A lone tryptophan sat in a loop of the target, a carboxypeptidase regulatory-like domain-containing protein from Flavobacterium. The site around it combined glutamate-rich loops with a stretch of strands.

The target sequence was: MLSLSVACSGDDDNNDVVCTEEARAGLNVTVKDAETAQVLGEGVTVVAADGAYTETLQYLDAPAQFVGAWERAGTYTLTVTAEGYETFTSQPIAVGEDECHVISEIITVQLQPAD

The starting design, a 76-residue minibinder, was: SISREELLRRLRAFVKRWGKENDPKVRALLELLRKGEMTMQDAARLMDRLIKMVKEAGDDQTEVQRLTNDIWKIVQ

In silico complex, binder last:
């Protein structure tokens, strides 16, 4: 749990929010084989695009997931590729932010095996 | 993959370009990275400062996002 945001203690002048100074990933993507539900990592590429901005998400191998858009709000489309699978393209994913950090989006992508 | 030494060279050049080479918190975090003692929490702290440098200038974030991904990769 990256629950580092702390609400102020119930006062009507609630302007004492203290932001943690730790980056949060805007996109957190788990990729699975659509038929087996096996979590995929090796050989998978996840690209996030927000207009002209593009980024290949960083693969983590424990737990296997793809992360990025560190403190970068935007509207992202994911393109997920892997050998032996049909290319997946997402609908737009809005990564928002509050006064302190991006609001992390947790996404699961199902890849369809190709014939 | 990037070596720790090459990442440090790039990070030092980056923070110097943004005028932050003498910020004591940046220096302390870079020292933890140099010594191989940086935790995931320390990495997130360094990444936040780097991103803020670029956001305050209103500049393109492509390089800083690449640097933050490299930090995350080396520390885990």
């Amino acid at each position: 749990m990256l629950s580092l945001s702390v609400a102020c203690s119930g006062d009507d002048d609630n302007n004492d929010v203290v932001c943690t100074e730790e980056a949060r990933a805007g996109l957190n993507v788990t990729v699975k084989d659509a038929e087996t539900a096996q979590v995929l990592g090796e050989g998978v590429t996840v690209v996030a695009a927000d207009g002209a901005y593009t980024e290949t998400l960083q693969y983590l191998d424990a737990p296997a997931q793809f992360v990025g858009a560190w403190e970068r709000a935007g509207t992202y489309t994911l393109t997920v590729t892997a050998e032996g699978y049909e290319t997946f393209t997402s609908q737009p994913i809005a990564v928002g932010e509050d006064e302190c950090h991006v609001i992390s989006e947790i996404i699961t992508v199902q890849l369809q095996p190709a014939d | 993959s990037i070596s720790r030494e090459e990442l440090l060279r790039r990070l030092r050049a980056f923070v110097k370009r943004w005028g932050k080479e003498n910020d004591p918190k940046v220096r302390a975090l870079l020292e933890l990275l140099r010594k191989g003692e940086m935790t995931m929490q320390d990495a997130a702290r360094l990444m936040d400062r780097l991103i803020k440098m670029v956001k305050e200038a209103g500049d393109d974030q492509t390089e800083v996002q690449r640097l933050t991904n490299d930090i995350w990769k080396i520390v885990q």

All structures and outcomes here were computed, and none was tested by experiment.

At the outset, the binder's third helix lay along target residues E21 to A23 and reached that tryptophan, W70, and its neighbour E71. The fourth helix met W70 too, along with E55 and L60 in the target's strands. Each variant was made by editing the template, meaning the best binder so far, and was judged against it.

Q65->M, compared with the starting template, was predicted to produce far looser binding. The binder's glutamine had rested against target W70 and hydrogen-bonded to its backbone. Methionine has a similar reach but no amide, so the loss of that bond was a plausible cause, although the variant could not be placed reliably on the target.

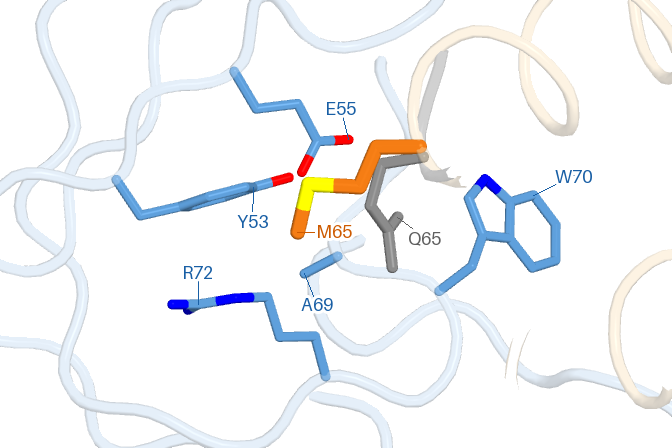
Q65->M is laid onto the template's pose near target W70 and R72, with the old side chain gray, the new one orange and target residues blue. The close-ups each come from a single predicted structure, whose polar contacts are dashed; the text goes by what most predictions agree on, which may be fewer bonds.

In the modelled complex, R45->Y/D48->L/K55->Y was a strongly affinity-reducing change. Binder R45 had only grazed target E21 and E22, D48 had lain against E21 to A23, and K55 had held both the backbone of target E71 and the carboxylate of E97. No dependable pose emerged. Tyrosine could not have kept the lysine's salt bridge, but the three edits could not be separated here.

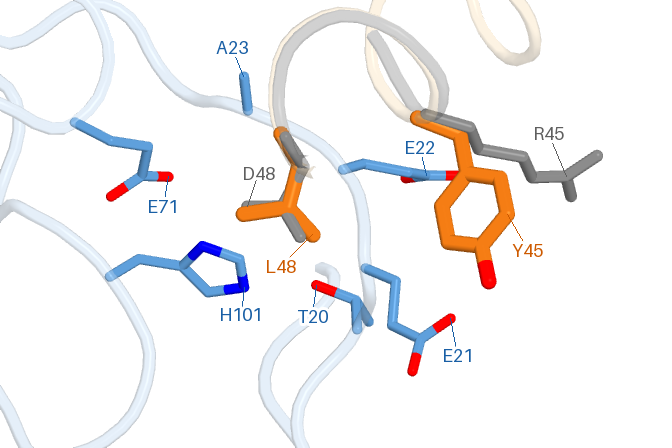
D48->L and R45->Y are overlaid on the template's pose beside target E21, E22, A23 and E71.

R45->H/M47->Y/D48->Y was, by prediction, an improvement, and it became the template. Binder H45 leaned on target E22 and hydrogen-bonded to the backbone of E21, while Y47 kept the methionine's contacts with target A23 and W70. Binder Y48 covered the same loop as the aspartate had and extended to target E71 and H101. It also removed a negative charge from beside E71, an appealing explanation, though not one this variant isolated. Elsewhere, binder M40 reached target L60, and binder K52 and W72 bonded to the target backbone at C100 and Y59, respectively.

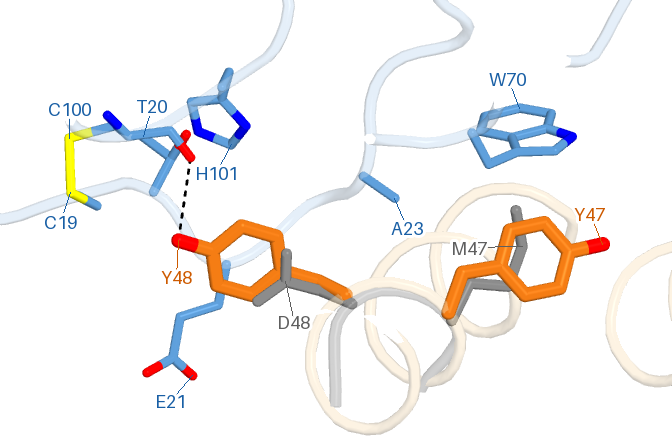
D48->Y and M47->Y are shown among target E21, A23, W70 and H101.

With T68->I, predicted affinity went sharply down. The binder's threonine, on the fourth helix, had made a backbone hydrogen bond with target Q58, whereas isoleucine found no lasting partner. Binder Y47 gained contacts, but I51 came away from target W70 and N69 from target Q58. That pattern suggested that the bulkier residue had shifted the seating of both helices in this template.

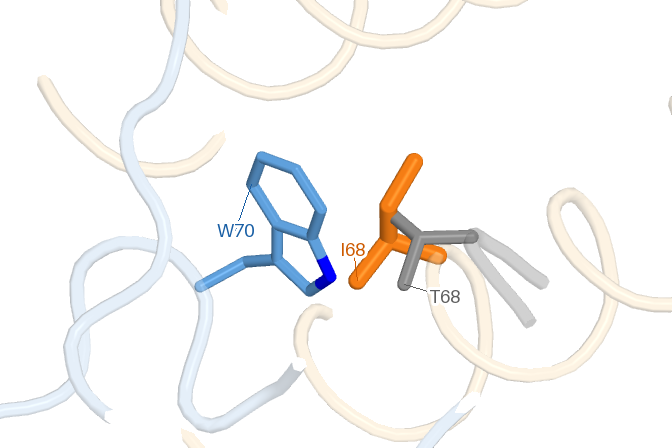
T68->I is shown with target W70.

Y47->R was expected to give much looser binding than the template. The binder's tyrosine had lain against target A23 and W70, and the arginine variant had no trustworthy pose. A positive charge might seem attractive on so acidic a target, but these immediate partners were a methyl group and an indole, probably poor company for a guanidinium that would have to shed water.

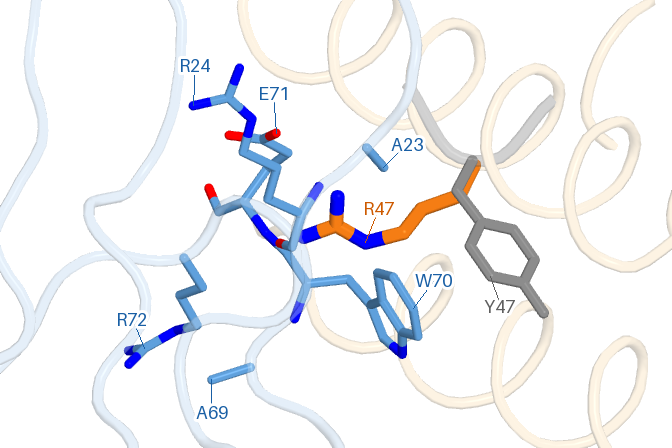
Y47->R is placed on the template's pose near target A23, W70 and E71.

For the computed complex, Y48->G/Q61->E/Q76->D was a change that greatly reduced affinity. Glycine removed the binder ring that had spanned target E21 to A23, E71 and H101. In the binder's loops, Q61 had touched target R72 and Q76 had bonded to the backbone of target Y59. With no reliable pose to inspect, lost packing and added negative charge against an acidic surface both remained reasonable suspects.

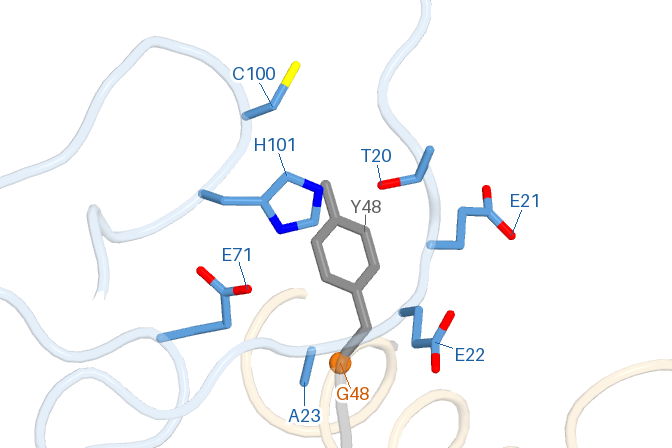
Y48->G is superposed on the template's pose among target E21, E22, A23, E71 and H101.

H45->R/I51->V/Q61->T was predicted to be a large setback. Arginine formed a salt bridge with target E22 but gave up the histidine's bond to the E21 backbone. Binder I51 had packed against target W70 and E71, while the shorter valine scarcely reached E71, and threonine at 61 lost hold of target R72. The new charge pair apparently did not make up for the thinner interface.

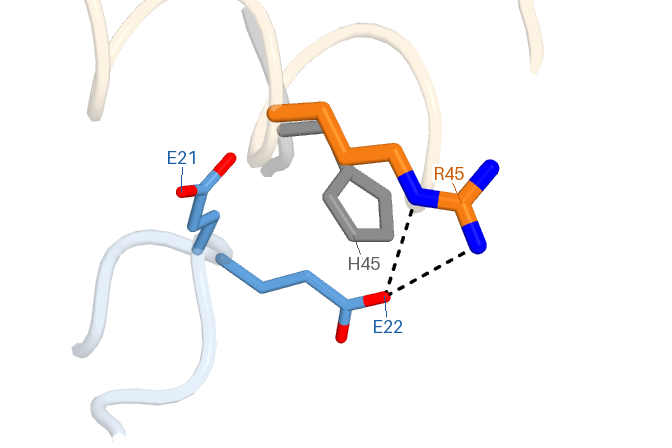
The H45->R edit of this variant is shown beside target E21 and E22.

With H45->R alone, computed affinity went down. The binder again traded the bond to the target's E21 backbone for a salt bridge with E22. Binder I51 and Q65 also lost contacts with target W70, although Y47 gained a bond to its backbone. The fall was smaller than in the preceding variant, suggesting that I51->V, Q61->T or both had added to the damage there.

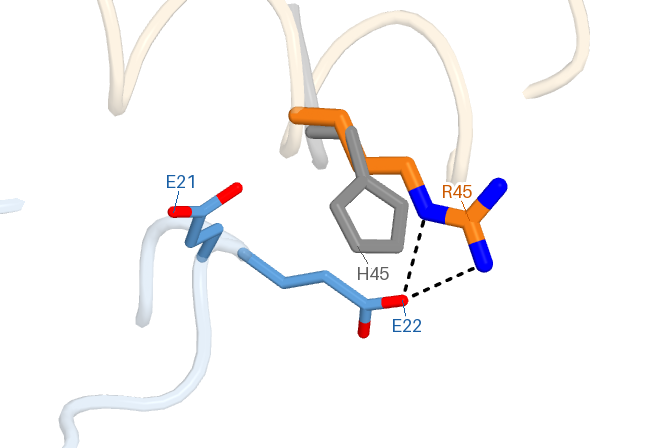
The single edit H45->R is shown with target E21 and E22.

Y47->M, set against the template, produced tighter predicted binding and was carried forward. The restored methionine touched target A23 and W70 just as tyrosine had. Binder N69 recovered hydrogen bonds to target E55 and W70, while binder M40, H45 and K52 each gave up a contact. A slim, flexible, nonpolar side chain may have let the helices settle better around the indole. The result also implied that the earlier three-edit gain had come from position 45, position 48 or both.

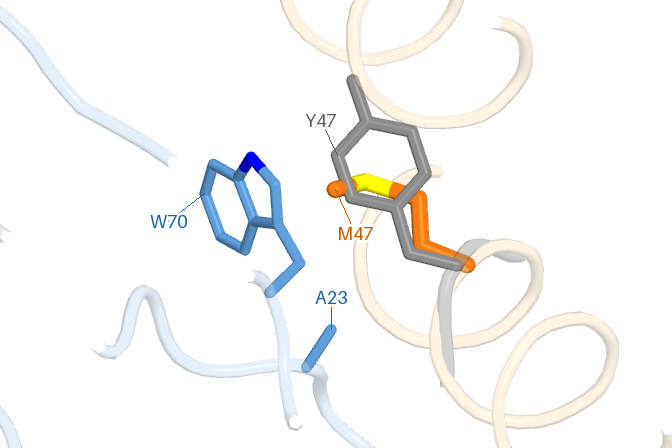
Y47->M is shown against target A23 and W70.

For the binder on its target, K55->Y was modelled as a severely affinity-reducing change. The lysine, on the third helix, had formed a salt bridge with target E97 and a hydrogen bond to the backbone of E71. Tyrosine made no stable contact, and binder Y48 lost a bond to the backbone of target C100 as well. A flexible chain ending in a positive charge seemed well matched to this pairing of carboxylate and backbone.

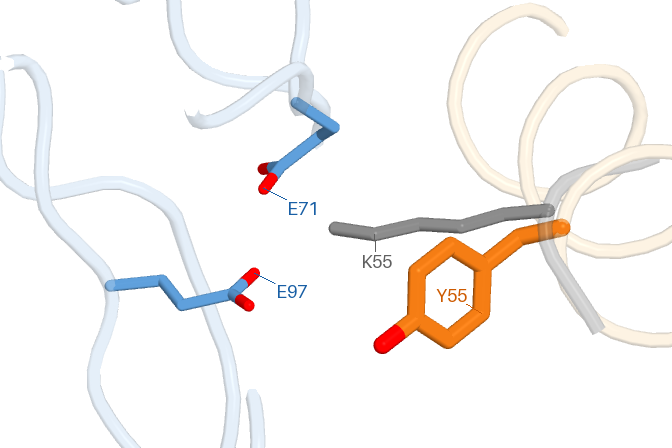
K55->Y is shown near target E71 and E97.

H45->N/Y48->N/Q76->L was likely a major setback, according to the prediction. In the template, binder H45 had hydrogen-bonded to target E22, Y48 had stretched from the target's E21 loop to H101, and Q76 had rested on target L60. Asparagine could hardly have covered the tyrosine's footprint, but the variant yielded no convincing pose, and the blame could not be assigned to one edit.

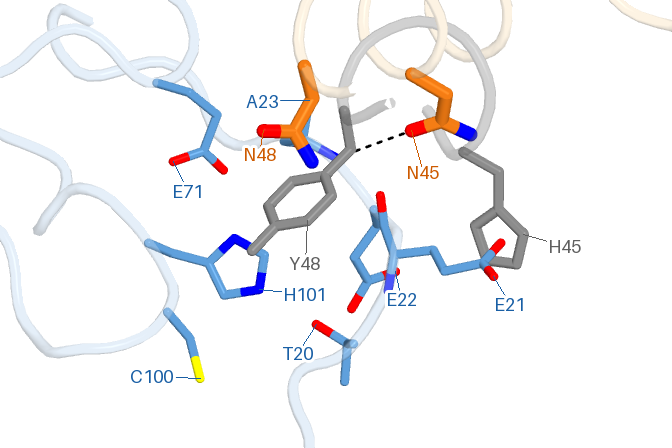
Y48->N and H45->N are laid over the template's pose near target E21, E22, A23 and H101.

With H45->R/T68->I/W72->L, predicted affinity went up, and this variant became the template. Binder R45 paired with target E22, and I68 packed against target W70, which the threonine had only brushed. Binder L72 kept the tryptophan's contact with W70 and exchanged target L60 for Q58. Along the target backbone, binder N69 gained a bond to T56 and Q76 gained bonds to Y59 and D61, although N69 let go of target E55 and Y48 of target E71 and C100.

Both H45->R and T68->I had been unfavorable alone. Perhaps shrinking binder residue 72 made room for isoleucine one helical turn away. However, W72->L was never tried singly, and binder residue 47 had also changed since those variants, so the coupling remained an inference.

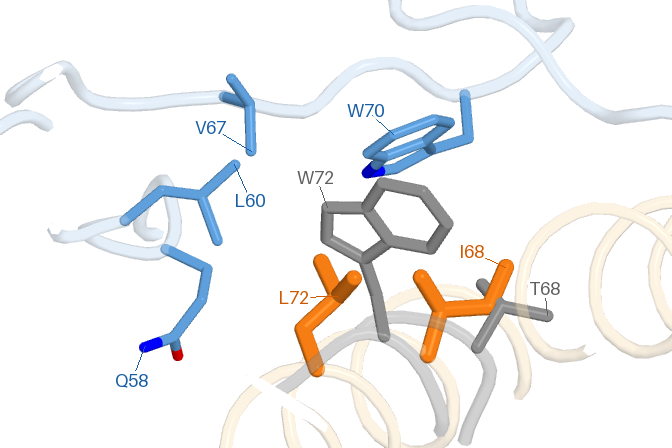
W72->L and T68->I are shown among target Q58, L60, V67 and W70.

W18->Y/A57->H/R66->K was predicted to give binding about equivalent to that of the template, which was retained. These binder positions, on the first, third and fourth helices, had no persistent contact with the target before or after, which probably explained their tolerance. Binder Q65 picked up target E55, and K55 lost its salt bridge to target E97 with no evident net cost, so that bridge alone seemed not to account for the lysine's value.

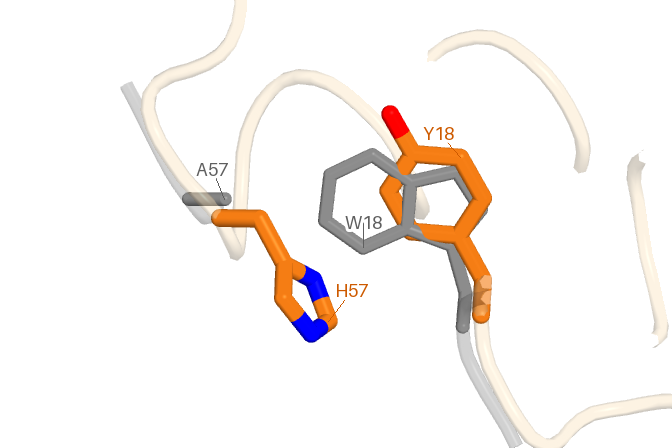
W18->Y and A57->H are shown with no target residue near enough to draw.

In the predicted complex, Q61->F/Q65->F/K73->A was a heavily affinity-reducing change. Binder F65 spread across target Y53, E55, W70 and R72, but could not make the glutamine's bond to the W70 backbone. Binder F61 lost target R72, and A73 barely reached target Q58, where the lysine had packed. The links from binder K55 to target E97 and from N69 to target T56 also went. Broader packing at 65 did not rescue the combination, consistent with the earlier hint that the amide mattered.

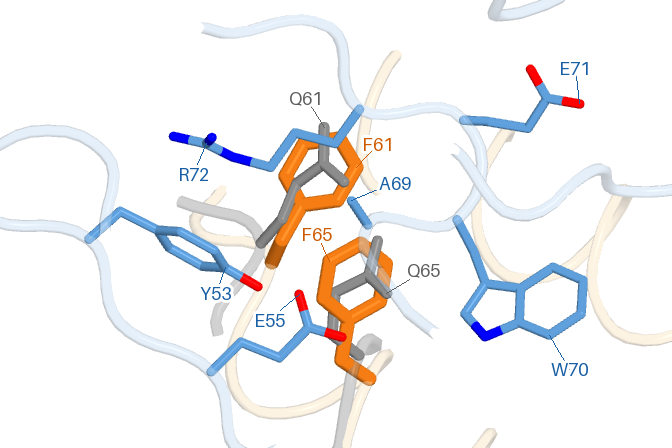
Q65->F and Q61->F are shown with target Y53, E55, W70 and R72.

Q76->V was computed to be a setback. The binder's terminal glutamine had lain on target L60 and hydrogen-bonded to the backbone on either side, at Y59 and D61. Valine, short and nonpolar, kept only a glancing touch on L60. Binder Q65 and N69 also lost packing against target W70 and Q58, as though releasing the end of the chain had loosened the fourth helix.

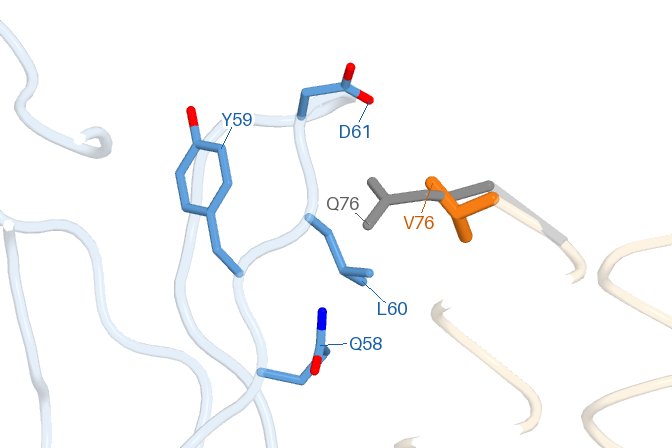
Q76->V is shown alongside target Q58, Y59, L60 and D61.

With R45->K/I51->Y/Q61->M, expected affinity fell steeply. Lysine stayed against target E22 without the arginine's salt bridge, tyrosine kept target E71 but lost the isoleucine's contact with W70, and methionine did not hold target R72. Binder Y48 and Q65 found new contacts, but K55 and Q65 lost their bonds to the target backbone at E71 and W70. An oversized ring at 51 might have pushed the binder off that loop, though the accompanying edits left this uncertain.

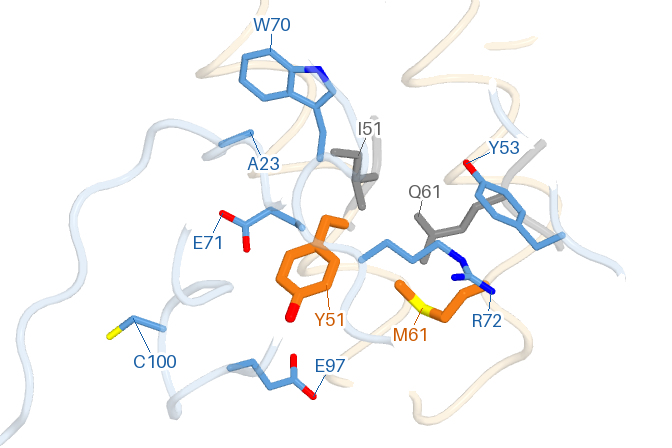
I51->Y and Q61->M are shown around target W70, E71 and R72.

R9->A/W18->Y/A44->F produced much the same modelled binding as the template and was not carried forward. Binder positions 9 and 18, on the first helix, engaged the target in neither form. On the third helix, F44 preserved the alanine's contact with target E22 and its backbone-to-backbone bond with A23, and the ring additionally reached W70. The contacts did not explain why that extra packing brought no gain.

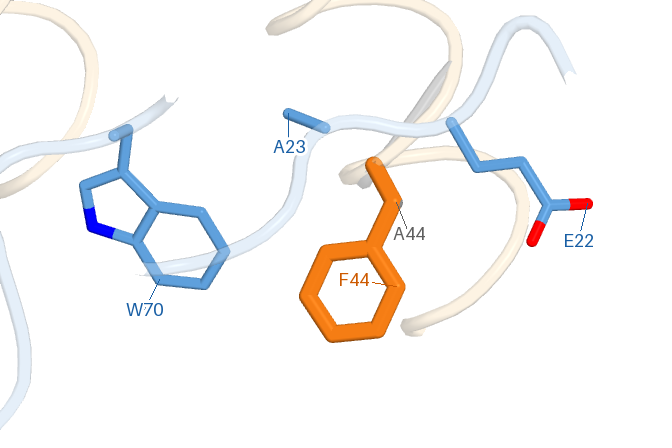
A44->F is shown next to target E22, A23 and W70.

The best design overall was the one produced by H45->R/T68->I/W72->L. Because binder positions 45 and 47 had returned to their original residues, it differed from the start only by D48->Y/T68->I/W72->L. It was predicted to bind far better than the start, with a confidently modelled interface.

Its sequence was: SISREELLRRLRAFVKRWGKENDPKVRALLELLRKGEMTMQDAARLMYRLIKMVKEAGDDQTEVQRLINDILKIVQ

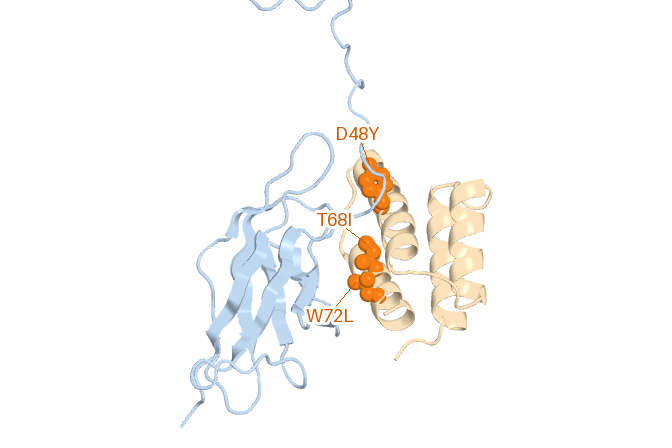
The whole final complex is shown with the target pale blue, the binder pale orange and the side chains changed by D48->Y/T68->I/W72->L as orange spheres.

Taken together, the predictions favored a binder that surrounded target W70 with medium-sized nonpolar side chains: M47 and I51 from the third helix, and I68 together with L72 from the fourth. Around these they favored polar groups able to reach the target's backbone, with binder Q65 bonding to W70, K55 to E71, N69 to T56, and Q76 to Y59 and D61. Over the target's acidic E21 to A23 loop, the preferred arrangement was a broad, uncharged tyrosine at binder position 48, a backbone bond from position 44, and Q41, R45 and R49 meeting the glutamates, although arginine at 45 was not an advantage in every setting.

The predictions disfavored arginine at binder position 47 and, less strongly, tyrosine there, along with tyrosine at 55, nonpolar replacements for Q65 or Q76, and isoleucine at 68 in a template that still carried Y47 and W72. Variants that shrank Y48, resized I51 or replaced Q61 also fared badly, though always with other edits present. The edits away from the interface made little difference, and within it, added aromatic bulk appeared to be no substitute for a close fit around the target's tryptophan with the backbone hydrogen bonds intact.